The starting design is an antibody Fv that sits against human melanoma-derived growth regulatory protein using both its heavy chain (HC) and light chain (LC).

Target: GPMPKLADRKLCADQECSHPISMAVALQDYMAPDCRFLTIHRGQVVYVFSKLKGRGRLFWGGSVQGDYYGDLAARLGYFPSSIVREDQTLKPGKVDVKTDKWDFYCQ

Starting design: VH: QVQLVQSGAEVKKPGASVKVSCKAFGYTFEDDTMHWVRQAPGQGLEWVGWILIDFDIINYAQKFQGRVTMTRDTSISTAYMELSRLRSDDTAVYYCARIDHDEDDDTDRYYWGQGTMVTVSS VL: DIQMTQSPSSVSASVGDRVTIACRASQSIGSYLNWYQQRPGKAPQLLIYAASRLQSGVPSRFSGSGSGTDFTLTINSLQPEDFATYYCQQYFTYPYTFGGGTKLEIK

The two are predicted to dock like this:
Amino acid sequence: GPMPKLADRKLCADQECSHPISMAVALQDYMAPDCRFLTIHRGQVVYVFSKLKGRGRLFWGGSVQGDYYGDLAARLGYFPSSIVREDQTLKPGKVDVKTDKWDFYCQ
Amino acid sequence: QVQLVQSGAEVKKPGASVKVSCKAFGYTFEDDTMHWVRQAPGQGLEWVGWILIDFDIINYAQKFQGRVTMTRDTSISTAYMELSRLRSDDTAVYYCARIDHDEDDDTDRYYWGQGTMVTVSS
Amino acid sequence: DIQMTQSPSSVSASVGDRVTIACRASQSIGSYLNWYQQRPGKAPQLLIYAASRLQSGVPSRFSGSGSGTDFTLTINSLQPEDFATYYCQQYFTYPYTFGGGTKLEIK
Repeated sequence: GPMPKLADRKLCADQECSHPISMAVALQDYMAPDCRFLTIHRGQVVYVFSKLKGRGRLFWGGSVQGDYYGDLAARLGYFPSSIVREDQTLKPGKVDVKTDKWDFYCQ
Repeated sequence: QVQLVQSGAEVKKPGASVKVSCKAFGYTFEDDTMHWVRQAPGQGLEWVGWILIDFDIINYAQKFQGRVTMTRDTSISTAYMELSRLRSDDTAVYYCARIDHDEDDDTDRYYWGQGTMVTVSS
Repeated sequence: DIQMTQSPSSVSASVGDRVTIACRASQSIGSYLNWYQQRPGKAPQLLIYAASRLQSGVPSRFSGSGSGTDFTLTINSLQPEDFATYYCQQYFTYPYTFGGGTKLEIK
């Protein structure tokens, strides 16, 4: 079900937040405290799809680069930006997007 | 108008502990990362670690693991660094700092406290 | 840990000179490098991030270049207020590490 919002606005590469802003490499482990967040292990590559604005600005939204399991895109979640090193070679234009219930939805 | 203000100088004996405070002014304190960096007299800079303010997430340099504890009190917008089992080579100015790097962030987030001199002498 | 080596350890120069300070990393750090200026008795201040990006409010006489292991800070047309110690710092991985510093003395 829906969970409390972390932020009202986010920065994305497109209005649908369907293309990554960047790629990042995890510098340390992060264990998701609940279903809004993404568990990440040191060394994993993460695609960054959104950056929260305002109160939740330390959190970025993304997914861990695919394993063989094949449904990685459905595992989006938020993680602290301080635990990754962002690869700055992708430099898409960015747009300000309103968050909605699907940004913080748990199944 | 944004600033980080640290507690005053401390003189300690070897084996004691010190707790340095860093109070934030002029912005909303939570949802940020606070770094700690030290500088021995006449020497260069050494990273101690960081704490993510509203979470129990930390990263300490291995050299300080087991002796340093970073905490905060968001109700008074203050971060703390405690260093235990002090020895003379811990004598340094200790800085709190915001040094996060994100070119997509439209604000300047690079602020250092004024430093706190900690002297450890026998 | 990534060792950062600066050279020279000190330099004397006249107002108007061009000064170049080198920084070498013990392994490739991409462009994940900051340059700081520290005036006597003051906290460090960021000059350059991402190896070559000038921080807001920093005079254009400062510039940075390099990637991988070899980096350079250049000060064109040295001014009296540039008397300070300069540090490079990698943020490629934890622990963050600094160079030993270069003290710039004005003749």

All structures and binding changes here are computed predictions, not observations. Numbering is sequential along each chain, and residues without an HC or LC tag belong to the target.

In CDR-H2, HC Trp50 rests against Gln28, Ser82 and Ile83. The acidic CDR-H3 forms salt bridges with Lys51, Arg57, Lys91 and Lys94, while LC aromatic residues cover Leu27, Arg85 and Glu86.

## Step 1: CDR-L3

What does LC T93D do? It is predicted to boost binding. The threonine only grazes Leu27, whereas aspartate forms a salt bridge with Arg42, the likely source of the gain. This becomes the working design.

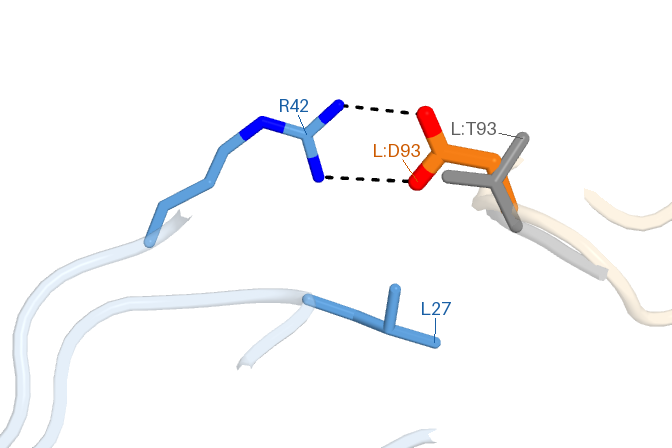
LC T93D, with the old side chain gray, the new one orange, and target Leu27 and Arg42 blue. Only one of the repeated predictions is pictured each time, with dashes for its possible hydrogen bonds; a bond that most other predictions lack is treated as absent in the text.

## Step 2: Both chains

What follows from HC F55Q, I57L and H101N with LC F92Y? Together they are predicted to boost binding, and all carry forward. HC Gln55 keeps phenylalanine's contact with Phe59, reaches Pro33 and hydrogen-bonds to Tyr30, plausibly helping through its polar amide. HC Leu57 still meets Tyr30, LC Tyr92 still holds Arg85, and HC 101 remains without a steady partner.

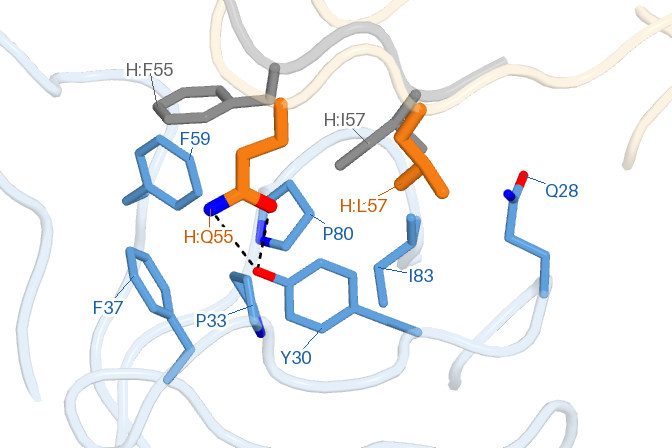
HC F55Q and I57L near Tyr30, Pro33 and Phe59.

## Step 3: CDR-H2 and CDR-H3

How do HC Q55L and R109E fare? The pair is predicted to diminish binding and is dropped. HC Glu109 removes a positive charge near Arg57, but leucine loses glutamine's hold on Tyr30, Pro33 and Phe59, which may outweigh that relief.

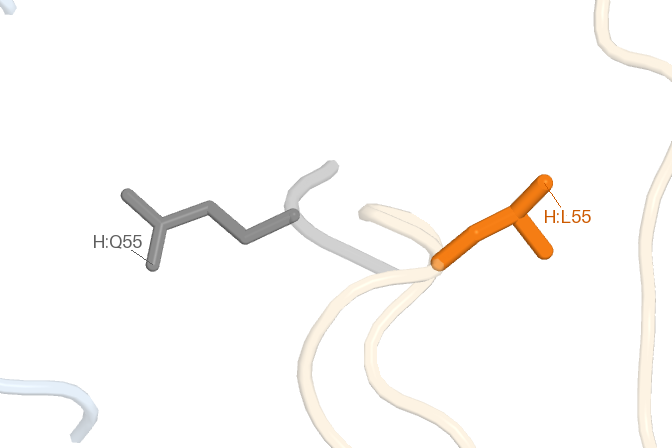
HC Q55L, with the old binder overlaid on the new pose.

## Step 4: CDR-H3 charges

What about HC E103I, D104Y and R109E? They are predicted to diminish binding, so the working design stands. HC Glu109 now pairs with Arg57, and HC Tyr104 reaches Trp60. However, the loop surrenders its salt bridges to Lys51, Lys91 and Lys94, possibly too much charge pairing to lose at once.

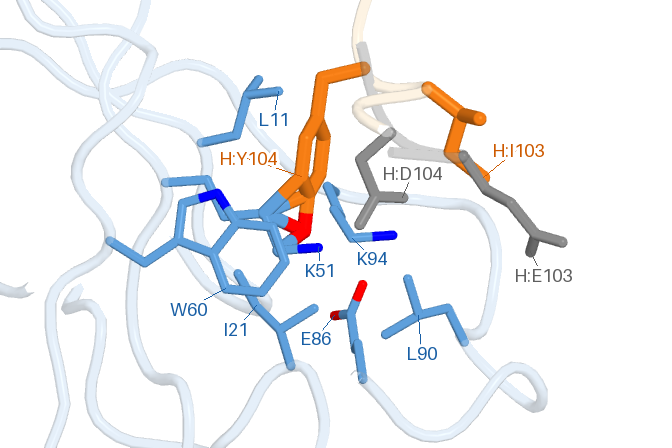
HC D104Y and E103I near Lys51, Trp60 and Lys94.

## Step 5: The CDR-H3 base

Does HC I99G matter? It is predicted to diminish binding greatly and is discarded. Neither residue steadily touches the target, yet HC Trp50 loses Ser82 and HC Asp102 loses Lys51. Isoleucine may brace the loop in a way flexible glycine cannot.

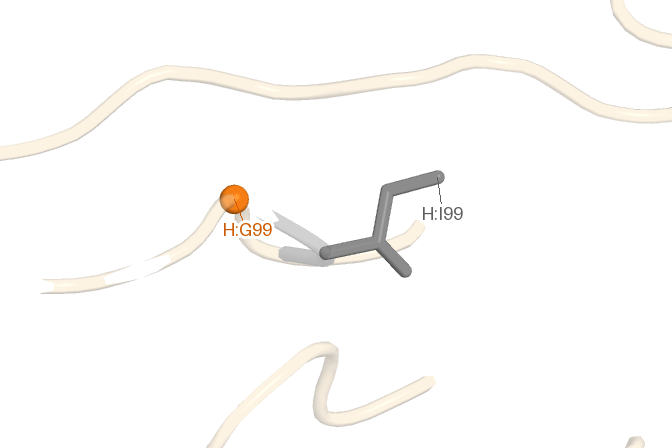
HC I99G, with the old binder overlaid on the new pose.

## Step 6: Scattered positions

What comes of HC D32S, Q55E and E103I with LC G30L? The set is predicted to diminish binding and is left behind. HC Ser32 gives up a salt bridge to Arg57, and HC Ile103 trades Lys91 for contact with Gln88. HC Glu55 keeps the Tyr30 hydrogen bond but loses packing against Tyr30 and Pro33. LC 30 has no steady partner either way, and the blame cannot be assigned.

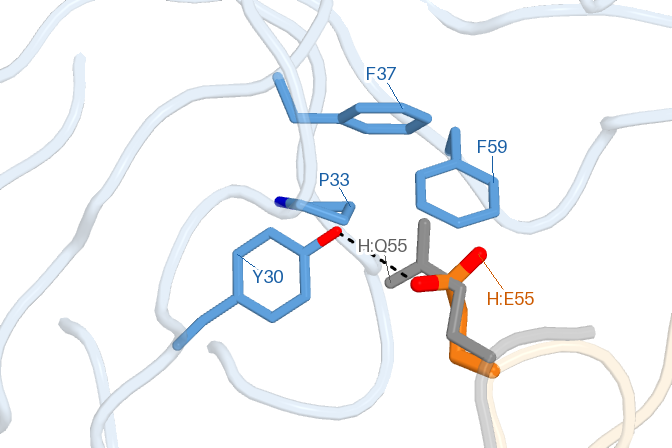
HC Q55E near Tyr30, Pro33 and Phe59.

## Step 7: Within CDR-H2

How does the design take HC W50R and D54F? They are predicted to diminish binding, and neither stays. HC Phe54 adds contact with Pro4, but HC Arg50 only hydrogen-bonds to Gln28. Tryptophan's broad ring probably fits the Gln28, Ser82 and Ile83 surface better.

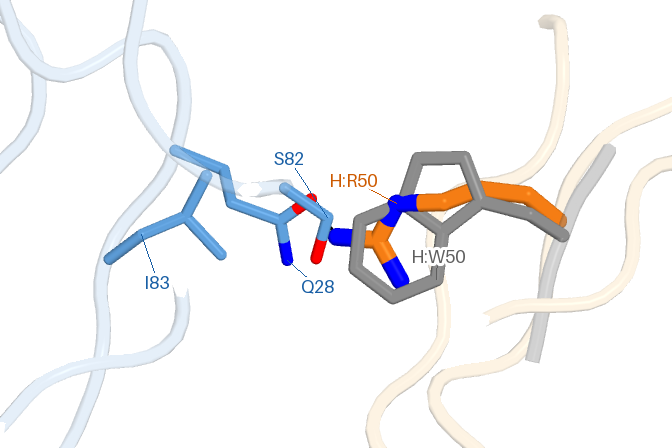
HC W50R beside Gln28, Ser82 and Ile83.

## Step 8: CDR-H3 and the LC

What do HC E103D and LC R53D and Y92Q bring? They are predicted to diminish binding sharply and are rejected. The shorter HC Asp103 leaves Lys91 for Lys51, displacing HC Asp102 as its partner and approaching acidic Glu86. LC Gln92 loses the backbone hydrogen bond and close packing with Arg85. These shifts may outweigh removing LC Arg53's repulsion with Lys91.

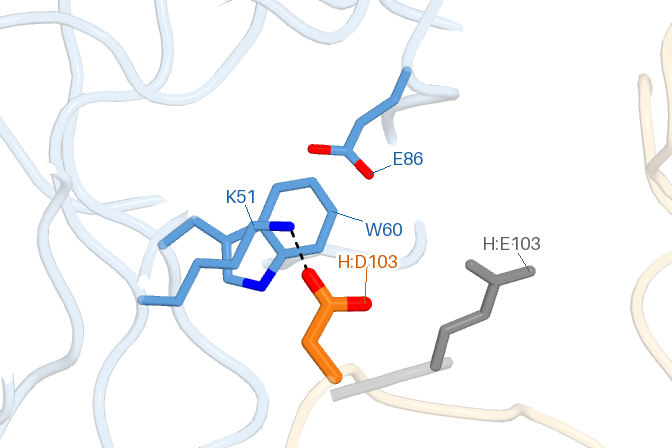
HC E103D near Lys51, Trp60 and Glu86, with the old binder overlaid.

## Step 9: Across the HC loops

What happens with HC T33E, L52D, L57I and E103S? This group is predicted to diminish binding greatly and is set aside. The old residues meet Ser82, Pro80, Tyr30 and Lys91, respectively. The new complex cannot be placed reliably, so its contacts offer no explanation.

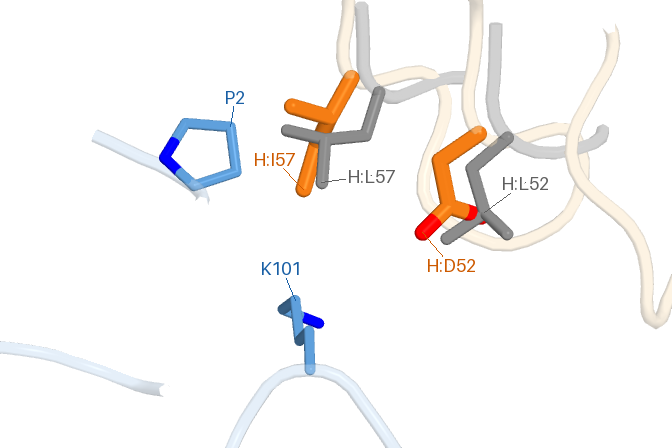
HC L57I and L52D with Pro2 and Lys101, the old binder overlaid.

## Step 10: Aromatic swaps

How about HC W50L and D104W with LC Y94L? They are predicted to diminish binding and are not kept. HC Leu50 merely brushes Gln28, and LC Leu94 cannot hydrogen-bond to the Ser82 backbone as tyrosine does. HC Trp104 gains Cys12 and Ile21 but forfeits the lysine salt bridges. Lost coverage by HC Trp50 is again a suspect.

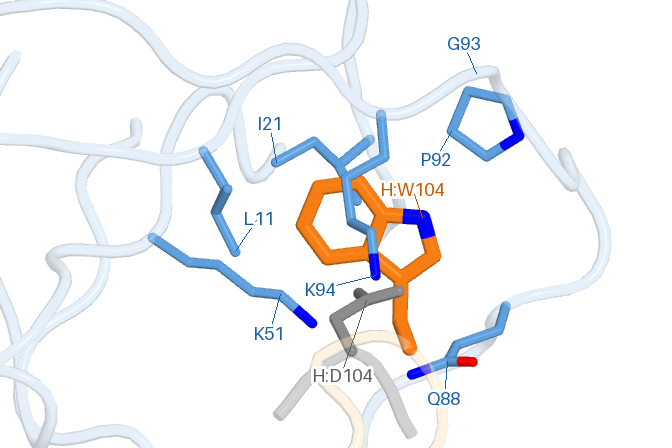
HC D104W near Leu11, Ile21, Lys51 and Lys94.

## Step 11: Moving an acid

What do HC D54M and T107D do? They are predicted to boost binding slightly, and both join the working design. HC Met54 keeps the Phe59 contact with a nonpolar side chain that should suit a ring. HC 107 goes from grazing Arg57 to forming a salt bridge with it. Either could help.

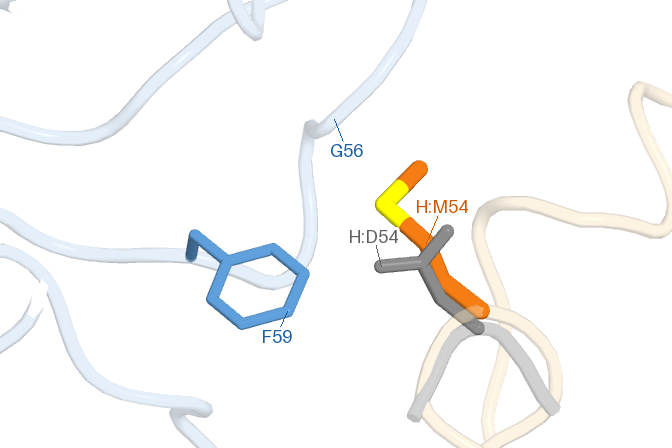
HC D54M beside Gly56 and Phe59.

## Step 12: CDR-H1 and CDR-L1

Do HC D32S and T33N with LC S31K shift anything? Predicted binding is about the same, and they are not adopted. HC Ser32 loses the Arg57 salt bridge, but HC Asp100 takes it up, perhaps compensating. HC 33 moves from Ser82 to Leu58, while LC 31 stays disengaged.

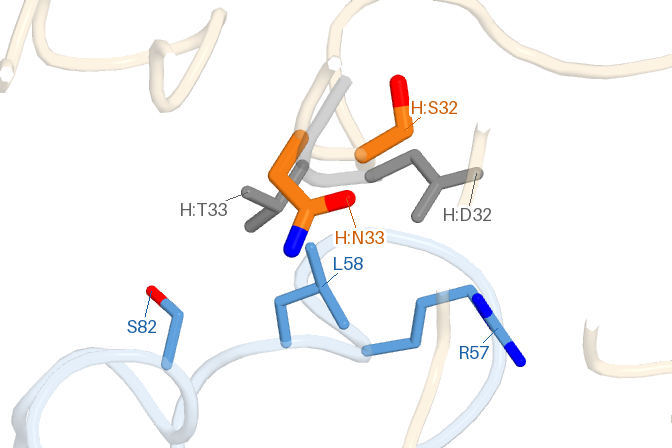
HC T33N and D32S near Arg57, Leu58 and Ser82.

## Step 13: CDR-H1 and CDR-H3

What if HC D32S comes with HC M34I and D108N? The combination is predicted to boost binding slightly and carries forward. HC Ser32 again releases Arg57, and the other positions lack steady contacts before and after. The benefit may be indirect, as HC Leu57 settles against Pro80, HC Asp100 against Leu58 and HC Asp102 against Lys51.

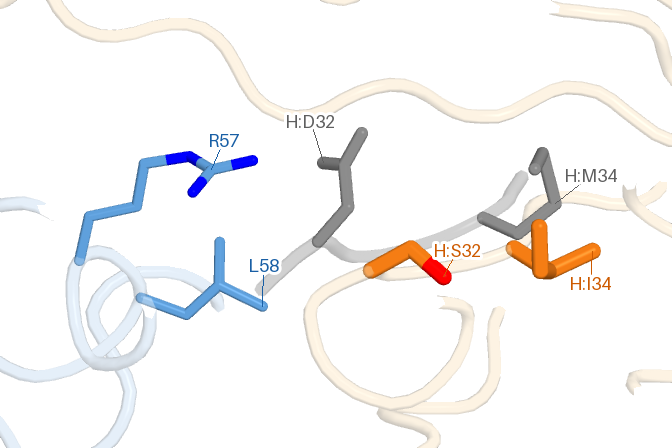
HC D32S and M34I with Arg57 and Leu58.

## Step 14: Several HC positions

Where do HC T33N, Q55L, I58T and R109E lead? They are predicted to diminish binding and are dropped. HC Asn33 gains a hydrogen bond to Ser82, and HC Thr58 preserves the backbone bond to Gln28. But HC Leu55 loses Tyr30 and HC Glu109 leaves Arg57. Those changes also coincide in step 3, so their effects remain entangled.

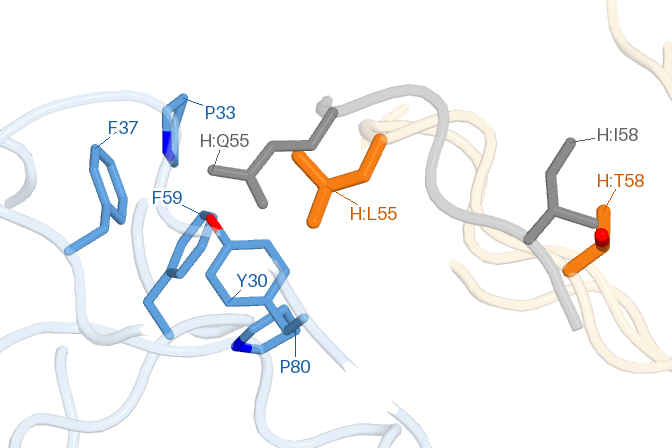
HC Q55L and I58T with Tyr30, Phe59 and Pro80.

## Step 15: Polar replacements

What results from HC D104T and LC Y94Q? Predicted binding hardly moves, and the working design stands. HC Thr104 exchanges Leu11, Lys51 and Lys94 for Lys53, while LC Gln94 retains only the Gln28 hydrogen bond. The contacts do not explain why these losses are tolerated.

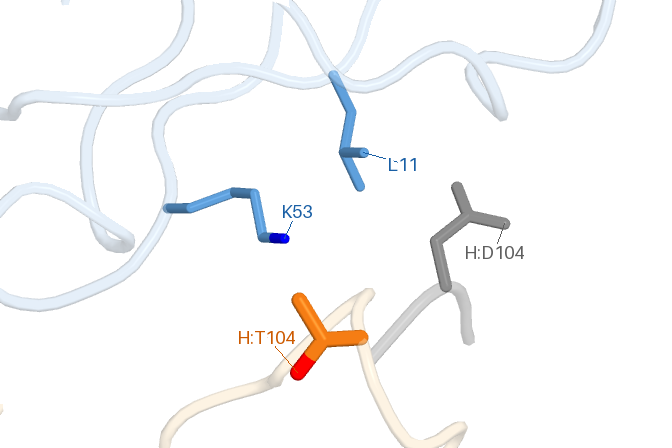
HC D104T near Leu11 and Lys53, with the old binder overlaid.

## Step 16: Each HC loop

And HC D31Y, N59T and D100L? They leave predicted binding roughly level and are not retained. HC Tyr31 still lies against Arg55, and HC Thr59 still hydrogen-bonds to Gln28, suggesting adequate stand-ins. HC 100 switches from Leu58 to Arg57.

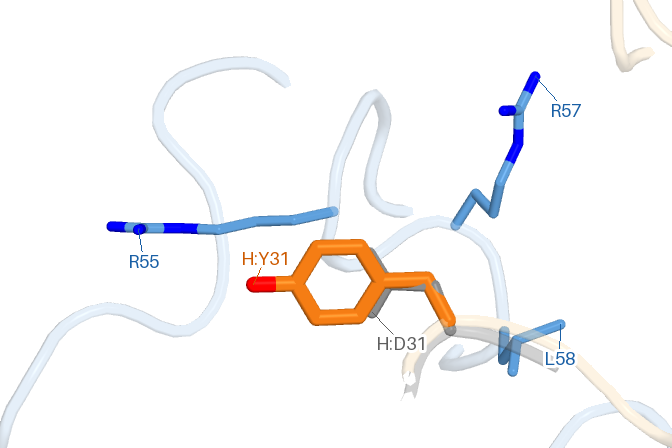
HC D31Y near Arg55, Arg57 and Leu58.

## Step 17: Acid to leucine

What does HC E103L do alone? It makes little difference to predicted binding, so glutamate stays. Leucine replaces the Lys91 salt bridge with packing against Gln88, implying that this bridge is replaceable.

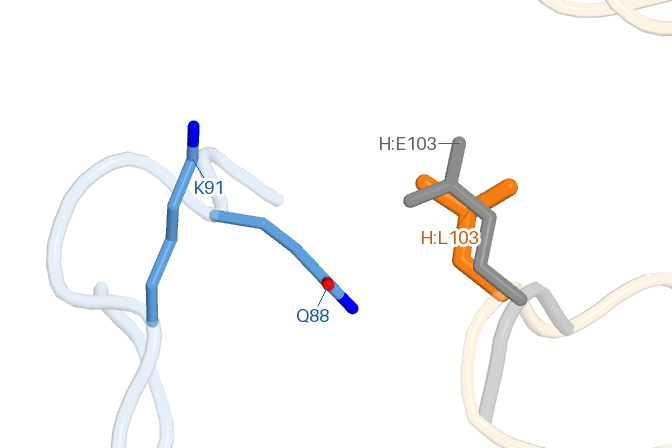
HC E103L beside Gln88 and Lys91.

## Step 18: Longer side chains

How do HC T33L and D105E compare? Binding is predicted to hold steady, and neither is taken up. Glancing contacts become firmer, HC Leu33 with Ser82 and HC Glu105 with Arg57. HC Asp102 loses Lys51, however, possibly cancelling any gain.

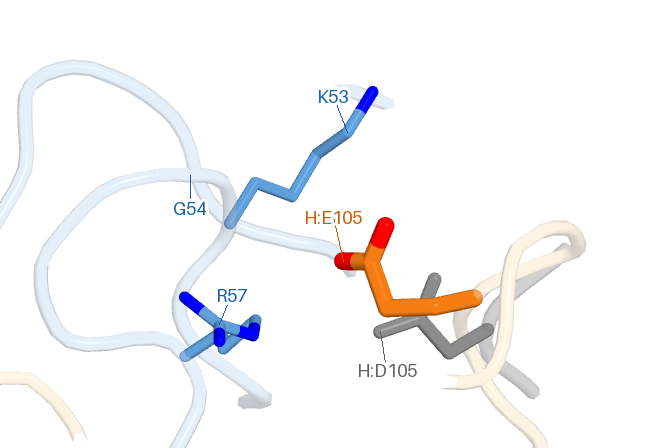
HC D105E near Lys53, Gly54 and Arg57.

## Step 19: Redistributing bulk

What follows from HC T33L and D102W with LC Y92S and Y94L? Predicted binding is much the same, and the working design is unchanged. HC Leu33 meets Leu58, HC Trp102 loses Lys51, LC Ser92 only skims Arg85, and LC Leu94 keeps just Leu27. The pose shifts and HC Asp100 pairs with Arg57, which may compensate.

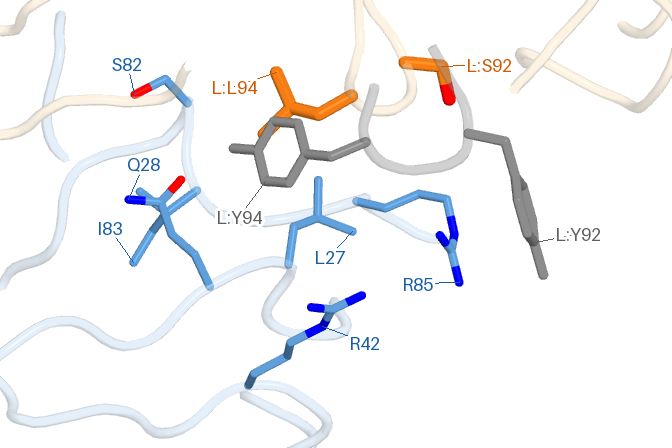
LC Y94L and Y92S near Leu27, Ser82 and Arg85.

## What the target wants

The best design is the one from step 13, with predicted binding far above the start. It carries HC D32S, M34I, D54M, F55Q, I57L, H101N, T107D and D108N, plus LC F92Y and T93D.

Final design: VH: QVQLVQSGAEVKKPGASVKVSCKAFGYTFEDSTIHWVRQAPGQGLEWVGWILIMQDLINYAQKFQGRVTMTRDTSISTAYMELSRLRSDDTAVYYCARIDNDEDDDDNRYYWGQGTMVTVSS VL: DIQMTQSPSSVSASVGDRVTIACRASQSIGSYLNWYQQRPGKAPQLLIYAASRLQSGVPSRFSGSGSGTDFTLTINSLQPEDFATYYCQQYYDYPYTFGGGTKLEIK

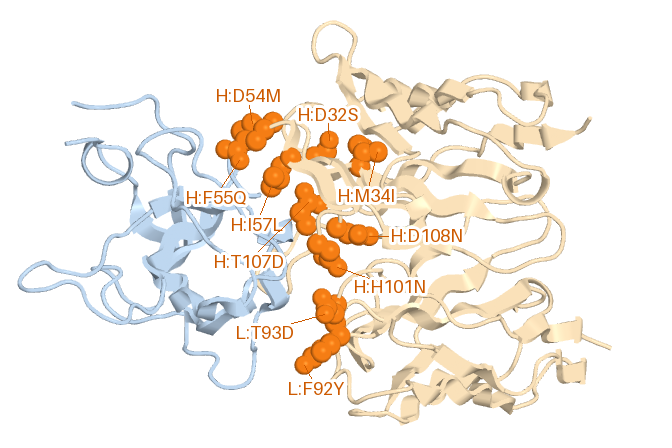
The final complex, with the target pale blue, the binder pale orange and changed side chains as orange spheres.

The predictions most clearly favor aspartate at LC 93, facing Arg42, and isoleucine over glycine at HC 99, since single changes isolate both. Grouped changes favor tryptophan at HC 50 over Gln28, Ser82 and Ile83, and glutamine at HC 55 to hydrogen-bond with Tyr30. Nonpolar side chains at HC 52, 54 and 57 appear to suit the patch formed by Tyr30, Leu58, Phe59 and Pro80.

An acidic CDR-H3 complements the target's lysines, although the acids at HC 102, 103 and 104 can each be replaced in some setting. Tyrosines at LC 32, 92 and 94 cover Glu86, Arg85 and Leu27, with some latitude at the latter two LC positions.

The predictions argue against glycine at HC 99 and, less certainly, against removing the HC Trp50 ring, combining HC Q55L with R109E, or stripping the acids from HC 103 and 104 together.